# Mutating an antibody Fv against a ModE-family regulator

The target was a putative ModE-family transcriptional regulator from Pseudomonadota, or possibly one domain of it.

Target sequence: MMNDPRISLRLHFESGLTFGRGKADLLQAIDEEGSISAAGRRMGMSYRRAWSLVEEMNLHFATPLVDSSRGGAKGGGAQLTERGRQALSDYRALEALLRDQGAGLLARLRGSQRSASS

Starting Fv, numbered sequentially along each chain: VH: EVQLQQSGPELVKPGASVKISCKTSGYTFTASFMYWVKQSLGKSLEWIGGNSPARDEATYKQFFKGKATLTVDKSSSTAYMELRSLTSEDSAVYYCARNDYDDDTVDYFWGQGTSVTVSS VL: DIVMTQSQKFMSTSVGDRVSVTCKSSQNVDFEVAWYQQKPGQSPKALIYSASNRLSGVPDHFTGSGSGTDFTLTISNVQSADLAEYFCQQEKTMTDTFGGGTKLEIK

Backbone model:
Amino acid sequence: MMNDPRISLRLHFESGLTFGRGKADLLQAIDEEGSISAAGRRMGMSYRRAWSLVEEMNLHFATPLVDSSRGGAKGGGAQLTERGRQALSDYRALEALLRDQGAGLLARLRGSQRSASS
Amino acid sequence: EVQLQQSGPELVKPGASVKISCKTSGYTFTASFMYWVKQSLGKSLEWIGGNSPARDEATYKQFFKGKATLTVDKSSSTAYMELRSLTSEDSAVYYCARNDYDDDTVDYFWGQGTSVTVSS
Amino acid sequence: DIVMTQSQKFMSTSVGDRVSVTCKSSQNVDFEVAWYQQKPGQSPKALIYSASNRLSGVPDHFTGSGSGTDFTLTISNVQSADLAEYFCQQEKTMTDTFGGGTKLEIK
Repeated sequence: MMNDPRISLRLHFESGLTFGRGKADLLQAIDEEGSISAAGRRMGMSYRRAWSLVEEMNLHFATPLVDSSRGGAKGGGAQLTERGRQALSDYRALEALLRDQGAGLLARLRGSQRSASS
Repeated sequence: EVQLQQSGPELVKPGASVKISCKTSGYTFTASFMYWVKQSLGKSLEWIGGNSPARDEATYKQFFKGKATLTVDKSSSTAYMELRSLTSEDSAVYYCARNDYDDDTVDYFWGQGTSVTVSS
Repeated sequence: DIVMTQSQKFMSTSVGDRVSVTCKSSQNVDFEVAWYQQKPGQSPKALIYSASNRLSGVPDHFTGSGSGTDFTLTISNVQSADLAEYFCQQEKTMTDTFGGGTKLEIK
């Protein structure tokens, strides 16, 4: 069986925030590593980049997704808030819905790709 | 295209203060980080301080605490750096810079530089 | 503070050559190094981020490599337009640190 196409899901909010796999992966890495610095390192993302993405998310959501008050700007301890865990869970659920409910459509699109000639 | 336009050259006396502006033009809605860099003649680049434009709180290199004050005017998309108690050691070109971050991309932008000359 | 050292302040090369500019950090910075080009009379221009990723519009004859403490910017098939000073920068901490720079001269 040929591999299905990869789906790249990016949400565009009216506030101007975009929320895609990179931000979801960063939230998950923060949850698992307990710091923004370690999460960024795991993702191949500079600390400044990881911190700036967290700040963007915290600014655009009604309550912060990441609580880093114990660690401060130096990349110490951080954790997801309840809202942060929910946002991550919702994004992953959307990804799963597209893959599960779209399986037939993905297969049809895959099957209509140009074949490599011999 | 993002562009950073800095205020013009400054010729000032020792003991005075100067305030350099850095106006951003071009469209972006991604995460970003603004910072300032000093380049003395024949020397390397020295990082002064920086912040996210979404916040007024700045981080400074220890050497520049008390020398530089960074502020942002969000309504005009303009960042400012004030240098106080100027001496000949402060004569340099000063750059503002901005790193823009997104899920997939990184871009770096630099202003044209502002020459500050402290005459004795 | 993390010290970034570029041991060669000057390098001479010829058009068409391959040159390597090196940078060492005093501490492990993983891959979190950027490279900049500064031509005479101009502001710095970023070439490489995260040790090896070219920024948009940067010619592919610029290649970054390394991790940990040792980093290299390689310029293959050097052009006359590559006459510039090259700086490394660590981005691991919130406060950046630049190397001392390497001036590339073309014979």

All structures and outcomes described here were computed, and none was measured in an experiment.

## 1. Light Glu32→Tyr

Light Glu32, in CDR-L1, lay against target Ser46 and hydrogen-bonded to the backbone of Tyr47. The predicted outcome with tyrosine was essentially no change in affinity, so the starting design remained the running best.

The ring covered target Gly44, Met45 and Ser46, and the backbone hydrogen bond moved to Met45. Further away, heavy Asp102 took over the salt bridge to target Lys23 from heavy Asp103, which paired with target Arg10 instead. This looked like an even exchange of contacts.

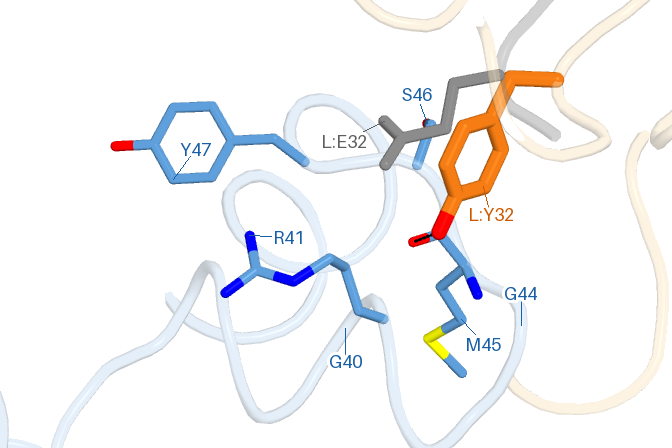
Light Glu32→Tyr, with the old side chain in gray, the new one in orange and target residues, including Gly44, Met45, Ser46 and Tyr47, in blue. The close-ups each come from a single predicted structure, whose polar contacts are dashed; the description keeps to bonds found in a majority of the models.

## 2. Heavy Val106→Phe

Heavy Val106, in CDR-H3, rested against target Arg49. For this binder, phenylalanine there was predicted to hinder binding, and valine stayed.

The mutant could not be placed reliably on the target, so its contacts were unknown. A rigid ring may have been too large for a space that suited a compact, branched side chain.

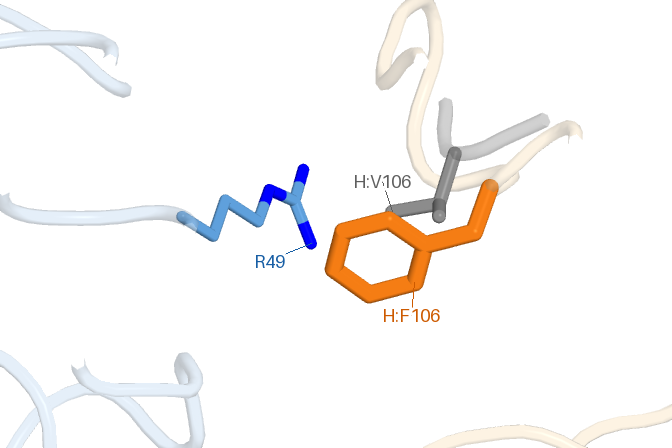
Heavy Val106→Phe laid onto the earlier design's pose, beside target Arg49.

## 3. Heavy Asp102→Gln

Heavy Asp102, also in CDR-H3, formed a salt bridge with target Arg10 and a backbone hydrogen bond to Arg49. The change to glutamine was computed to be affinity-reducing and was dropped.

No dependable complex emerged. Glutamine offers hydrogen bonds but is longer and uncharged, so losing the ion pair with target Arg10 was a plausible cause.

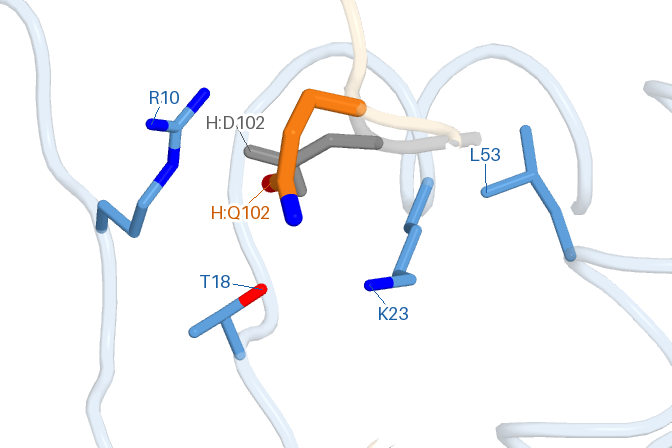
Heavy Asp102→Gln with target Arg10, Thr18, Lys23 and Leu53.

## 4. Heavy Asp103→Phe

The next CDR-H3 residue, heavy Asp103, nestled against target Gly20, Gly22 and Lys23 and hydrogen-bonded to their backbones. It also paired with the charge of that lysine, while its own backbone bonded to target Arg49. Applied to the running best, phenylalanine was predicted to be roughly binding-neutral, and it was not adopted.

The backbone bond survived, and the ring settled against target Gly22, Met43 and Met45. Elsewhere, three polar links disappeared: heavy Ser52 to target Glu55, heavy Asp102 to target Arg10, and light Met94 to target Arg48. Hydrophobic contact with the two target methionines probably offset the losses.

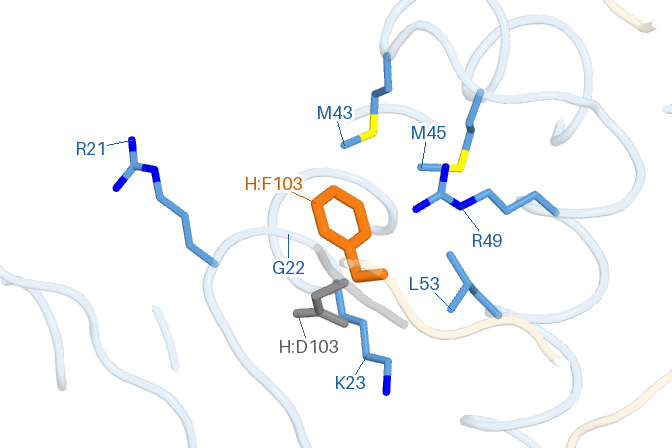
Heavy Asp103→Phe with target residues including Gly22, Lys23, Met43, Met45 and Arg49.

## 5. Heavy Tyr101→Leu

Heavy Tyr101, in CDR-H3, lay across target Arg48, Arg49 and Ser52. With leucine in its place, predicted binding went steeply downward, and tyrosine was retained.

The mutant's pose was too uncertain to read. A flat aromatic ring is a good partner for arginine side chains, and branched, aliphatic leucine probably could not supply the same surface.

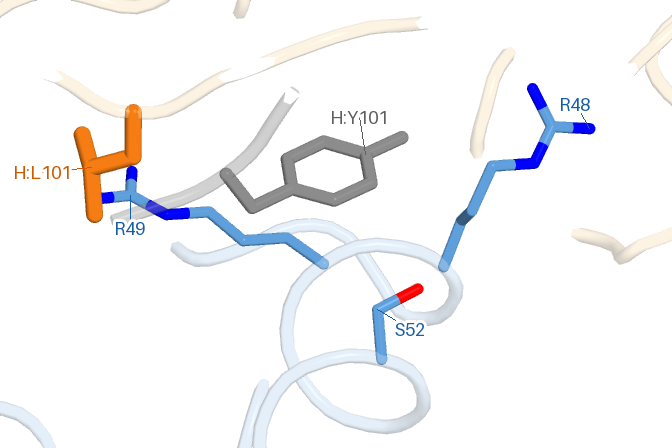
Heavy Tyr101→Leu superimposed on the earlier design's pose, with target Arg48, Arg49 and Ser52.

## 6. Light Lys92→Glu

Light Lys92, in CDR-L3, held its positive charge close to that of target Arg41. Reversing the charge gave a predicted loss of affinity, so lysine stayed.

There was no trustworthy pose, and the starting contacts did not explain the result, since removing a repulsion would ordinarily help. One possibility was that a new acid sat poorly in a loop already carrying light Glu91 and Asp96.

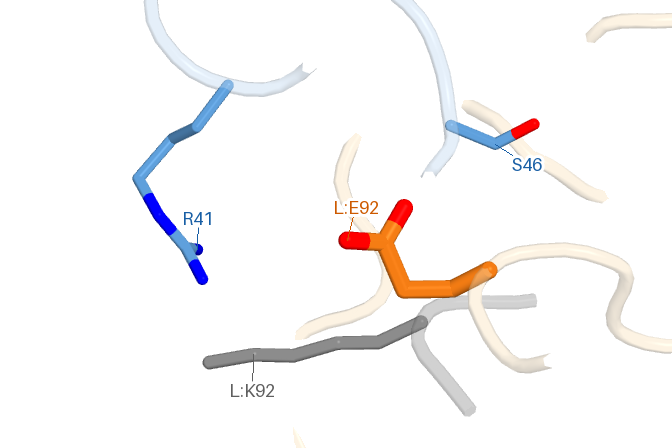
Light Lys92→Glu with target Arg41 and Ser46.

## 7. Heavy Ser52→Arg + heavy Asp102→Lys + light Asp96→Glu

Heavy Ser52, in CDR-H2, hydrogen-bonded to target Glu55. Heavy Asp102 paired with target Arg10, and light Asp96, in CDR-L3, with target Arg48. Together, the three changes were predicted to hinder binding severely, and none was kept.

The complex was poorly defined, and the damage could not be assigned to one change. Putting lysine opposite target Arg10 was a natural suspect, given that neutral glutamine had already fared worse than aspartate there.

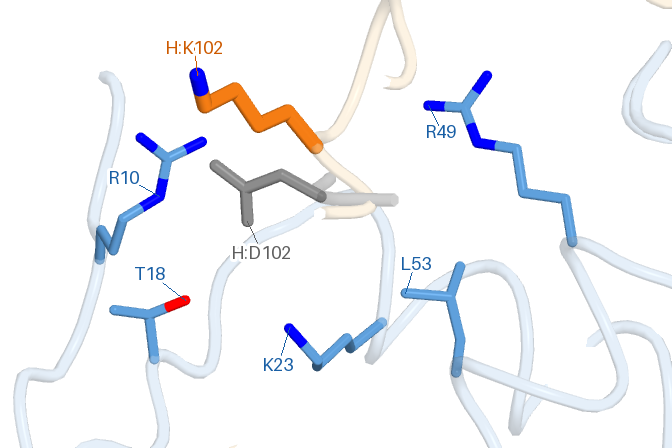
Heavy Asp102→Lys with target Arg10, Thr18, Lys23, Arg49 and Leu53.

## 8. Heavy Tyr101→Ser

This mutant replaced the heavy Tyr101 ring, which touched target Arg48, Arg49 and Ser52, with a small polar side chain. The change was modelled as affinity-reducing and was discarded.

No reliable contacts could be assigned. Neither serine's hydroxyl nor leucine's hydrophobic bulk had substituted for tyrosine, which suggested that the ring itself mattered. Why serine cost less than leucine remained unclear.

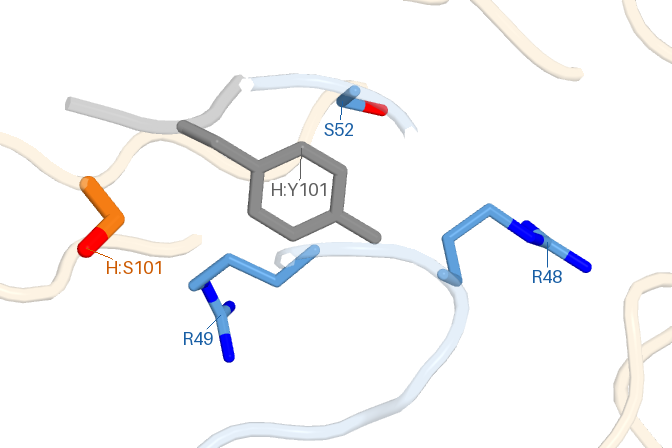
Heavy Tyr101→Ser with target Arg48, Arg49 and Ser52.

## 9. Heavy Ala31→Gly + heavy Tyr35→Asn + heavy Ser52→Arg

In CDR-H1, heavy Ala31 fitted against the target helix at Ser52, Leu53 and Glu56, whereas heavy Tyr35 made no consistent target contact. Heavy Ser52 supplied the hydrogen bond to target Glu55. Applied to the running best, this combination was predicted to disfavor binding and was left behind.

The binding geometry was unresolved. Losing the alanine methyl, weakening the Fv's internal support at heavy position 35, or crowding CDR-H2 with arginine could each have contributed. That arginine had now appeared in two poorer mutants, but never alone.

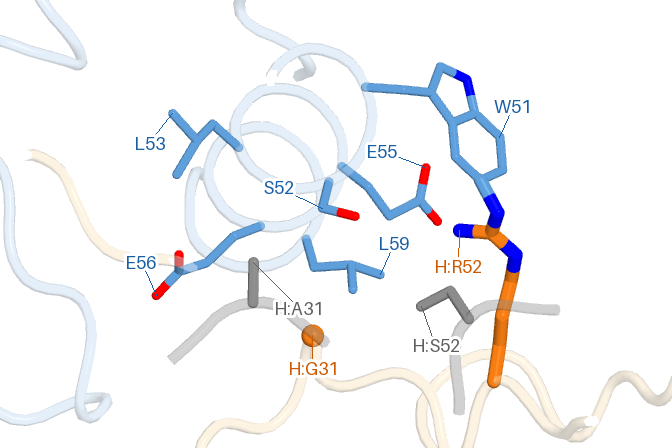
Heavy Ala31→Gly + heavy Ser52→Arg with target Trp51, Ser52, Leu53, Glu55, Glu56 and Leu59.

## 10. Light Thr93→Pro

Light Thr93, in CDR-L3, only grazed target Arg48. Proline sent predicted binding downward, leaving the starting design as the running best.

The mutant found no convincing placement. With so little direct contact to lose, the cause more likely lay in the loop's shape, since proline restricts the backbone and removes an amide hydrogen.

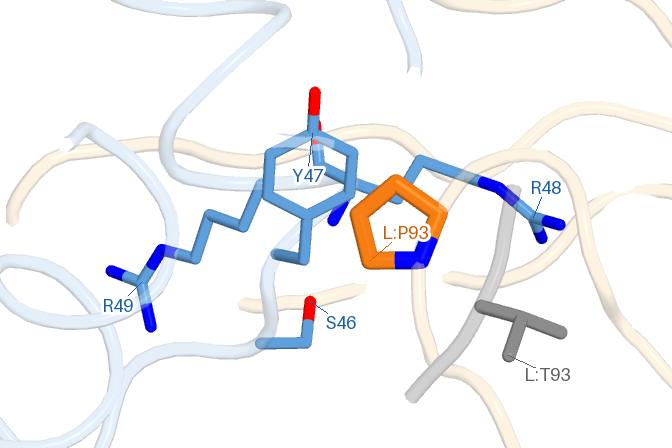
Light Thr93→Pro overlaid on the earlier design's pose, with target Ser46, Tyr47, Arg48 and Arg49.

## 11. Light Thr93→Gly

The same light Thr93, with its marginal contact to target Arg48, next lost its side chain altogether. The predicted outcome was a large gain of affinity, and this mutant became the running best.

Glycine likewise only brushed that arginine. Heavy Asp102 gained a salt bridge to target Lys23, while light Met94 lost its contact with target Tyr47 and its backbone bond to Arg48. These shifts hardly explained so large a gain. Glycine permits backbone angles that threonine and proline resist, so CDR-L3 may have relaxed into a less strained shape.

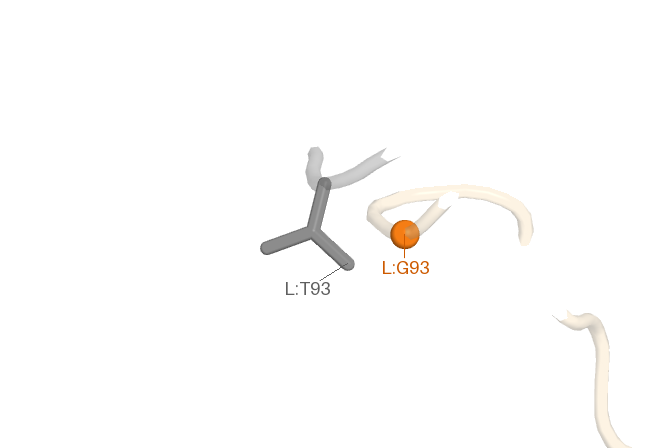
Light Thr93→Gly, with no target residue near enough to be drawn.

## 12. Light Gly93→Tyr

Light Gly93, still at the fringe of target Arg48, was then exchanged for a large aromatic residue. For this binder, tyrosine was predicted to hinder binding greatly, so glycine was carried forward.

The tyrosine reached target Lys74 and made a backbone hydrogen bond to Arg48. Other binder residues gained contacts with target Tyr47, Trp51 and Leu59, but heavy Ala31, Ser52 and Asp103 lost interactions with target Leu53, Glu55 and Gly20, respectively. The bulkier, less flexible residue may have shifted the Fv at the expense of its heavy-chain fit.

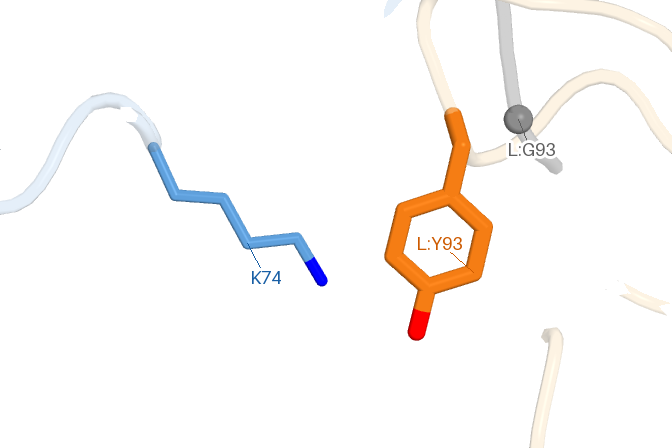
Light Gly93→Tyr with target Lys74.

## 13. Heavy Ala31→His

Heavy Ala31 was the small CDR-H1 residue tucked against target Ser52, Leu53 and Glu56. Histidine there was computed to be strongly affinity-reducing, and alanine stayed.

Of those three contacts, histidine kept only target Glu56, although light Glu32 regained its bond to the backbone of target Tyr47. The imidazole was probably too large for such a close approach to the helix.

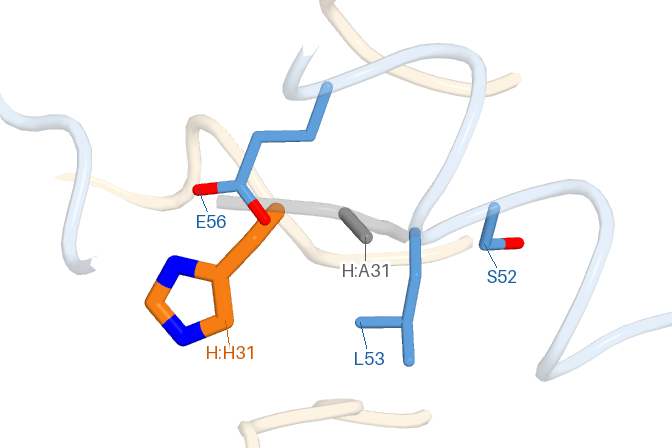
Heavy Ala31→His with target Ser52, Leu53 and Glu56.

## 14. Heavy Ala54→Ile

Heavy Ala54, in CDR-H2, touched only target Glu55. Applied to the running best, isoleucine was predicted to favor binding, and it was carried forward alongside light Gly93.

The larger side chain spanned target Glu55, Glu56 and Leu59, and heavy Arg55 also came to lie against target Glu55. This position apparently had room to fill, letting isoleucine cover the leucine and the aliphatic stems of the glutamates.

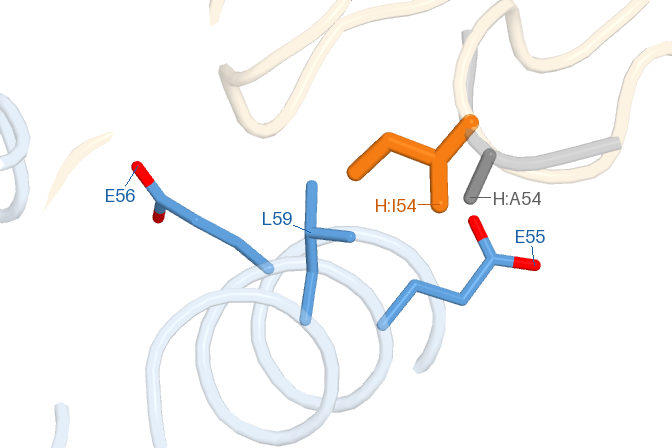
Heavy Ala54→Ile with target Glu55, Glu56 and Leu59.

## 15. Heavy Asp103→Gly

In the running best, heavy Asp103 contacted target Arg10, Gly20, Gly22 and Lys23, with a salt bridge to Arg10 and hydrogen bonds to the Gly20 and Lys23 backbones. Its own backbone still bonded to target Arg49. With glycine, the predicted direction of binding was downward, and the change was rejected.

Only the bond to target Arg49 remained at this position, though heavy Asp104 picked up one to the backbone of target Gly22. Phenylalanine had earlier replaced polar contacts with hydrophobic ones, whereas glycine presumably suffered because it offered neither.

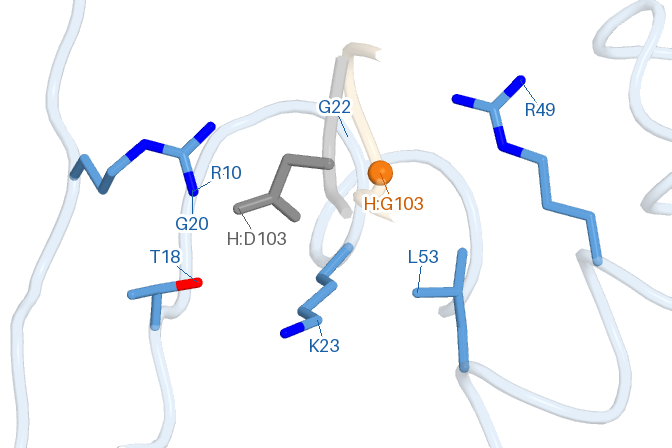
Heavy Asp103→Gly with target residues including Arg10, Gly20, Gly22, Lys23 and Arg49.

## 16. Heavy Asn99→Glu + heavy Asp103→Glu + light Met94→Trp

Heavy Asn99, in CDR-H3, had no persistent target contact, and heavy Asp103 held the network just described. Light Met94, in CDR-L3, now scarcely reached target Arg48. The predicted outcome for the trio was a gain of affinity, and all three changes were kept.

Heavy Glu99 formed a salt bridge with target Arg48. Heavy Glu103 preserved the aspartate's contacts and hydrogen-bonded to the backbone of every target residue from Gly20 to Lys23. This was the start of a helix, where free amide groups typically welcome a carboxylate. Light Trp94 lay against target Arg48 and Trp51.

Target Arg48 also gained a hydrogen bond from heavy Tyr101 and a salt bridge from light Glu91. Heavy Ser52 and Arg55 let go of target Glu55, and the arginine met target Trp51 instead. Enclosing target Arg48 and capping the helix more fully probably outweighed those losses, although no single change could be credited.

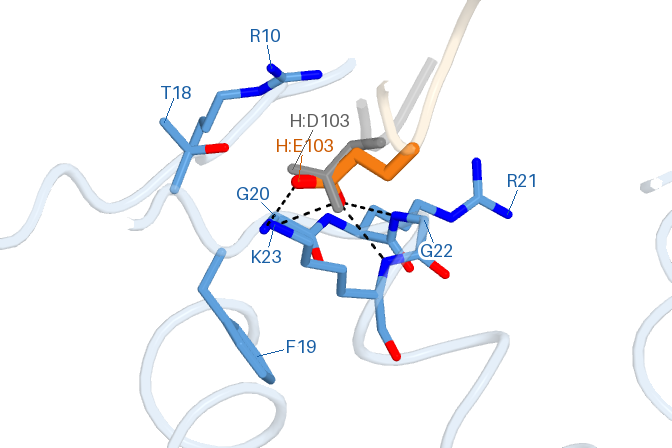
Heavy Asp103→Glu with target residues including Arg10, Gly20, Arg21, Gly22 and Lys23.

## The final design and what the target wanted

Mutant 16 was the overall best and was predicted to bind far better than the start. It carried heavy Ala54→Ile + heavy Asn99→Glu + heavy Asp103→Glu + light Thr93→Gly + light Met94→Trp, and its interface was modelled with confidence.

Final sequences: VH: EVQLQQSGPELVKPGASVKISCKTSGYTFTASFMYWVKQSLGKSLEWIGGNSPIRDEATYKQFFKGKATLTVDKSSSTAYMELRSLTSEDSAVYYCAREDYDEDTVDYFWGQGTSVTVSS VL: DIVMTQSQKFMSTSVGDRVSVTCKSSQNVDFEVAWYQQKPGQSPKALIYSASNRLSGVPDHFTGSGSGTDFTLTISNVQSADLAEYFCQQEKGWTDTFGGGTKLEIK

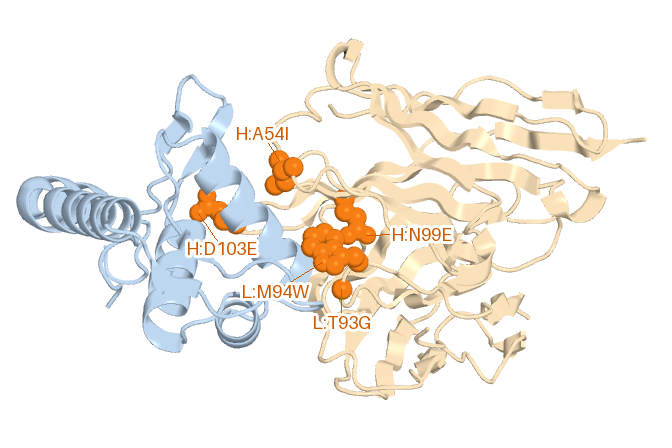
The whole final complex, with the target in pale blue, the binder in pale orange and side chains that differ from the start as orange spheres.

The predictions favored acids and aromatic rings around the target's arginines. Target Arg48 was the hub, paired with heavy Glu99, light Glu91 and light Asp96 and flanked by heavy Phe33, heavy Tyr101 and light Trp94. Heavy Asp102, Glu103 and Asp104 all engaged target Arg10, with the glutamate also gripping the target backbone from Gly20 to Lys23.

Around this core, the preferred size depended on position. The predictions favored small alanine at heavy 31, compact valine at heavy 106 beside target Arg49, larger hydrophobic isoleucine at heavy 54 toward target Leu59, and flexible glycine at light 93. Light Phe31 and Glu32 covered the target loop around Ser46.

They argued against removing the ring at heavy 101, the acid at heavy 102 or the whole side chain at heavy 103, and against bulky rings at heavy 31 or 106. Proline or tyrosine at light 93 was also disfavored, as was glutamate at light 92, despite the nearby target Arg41.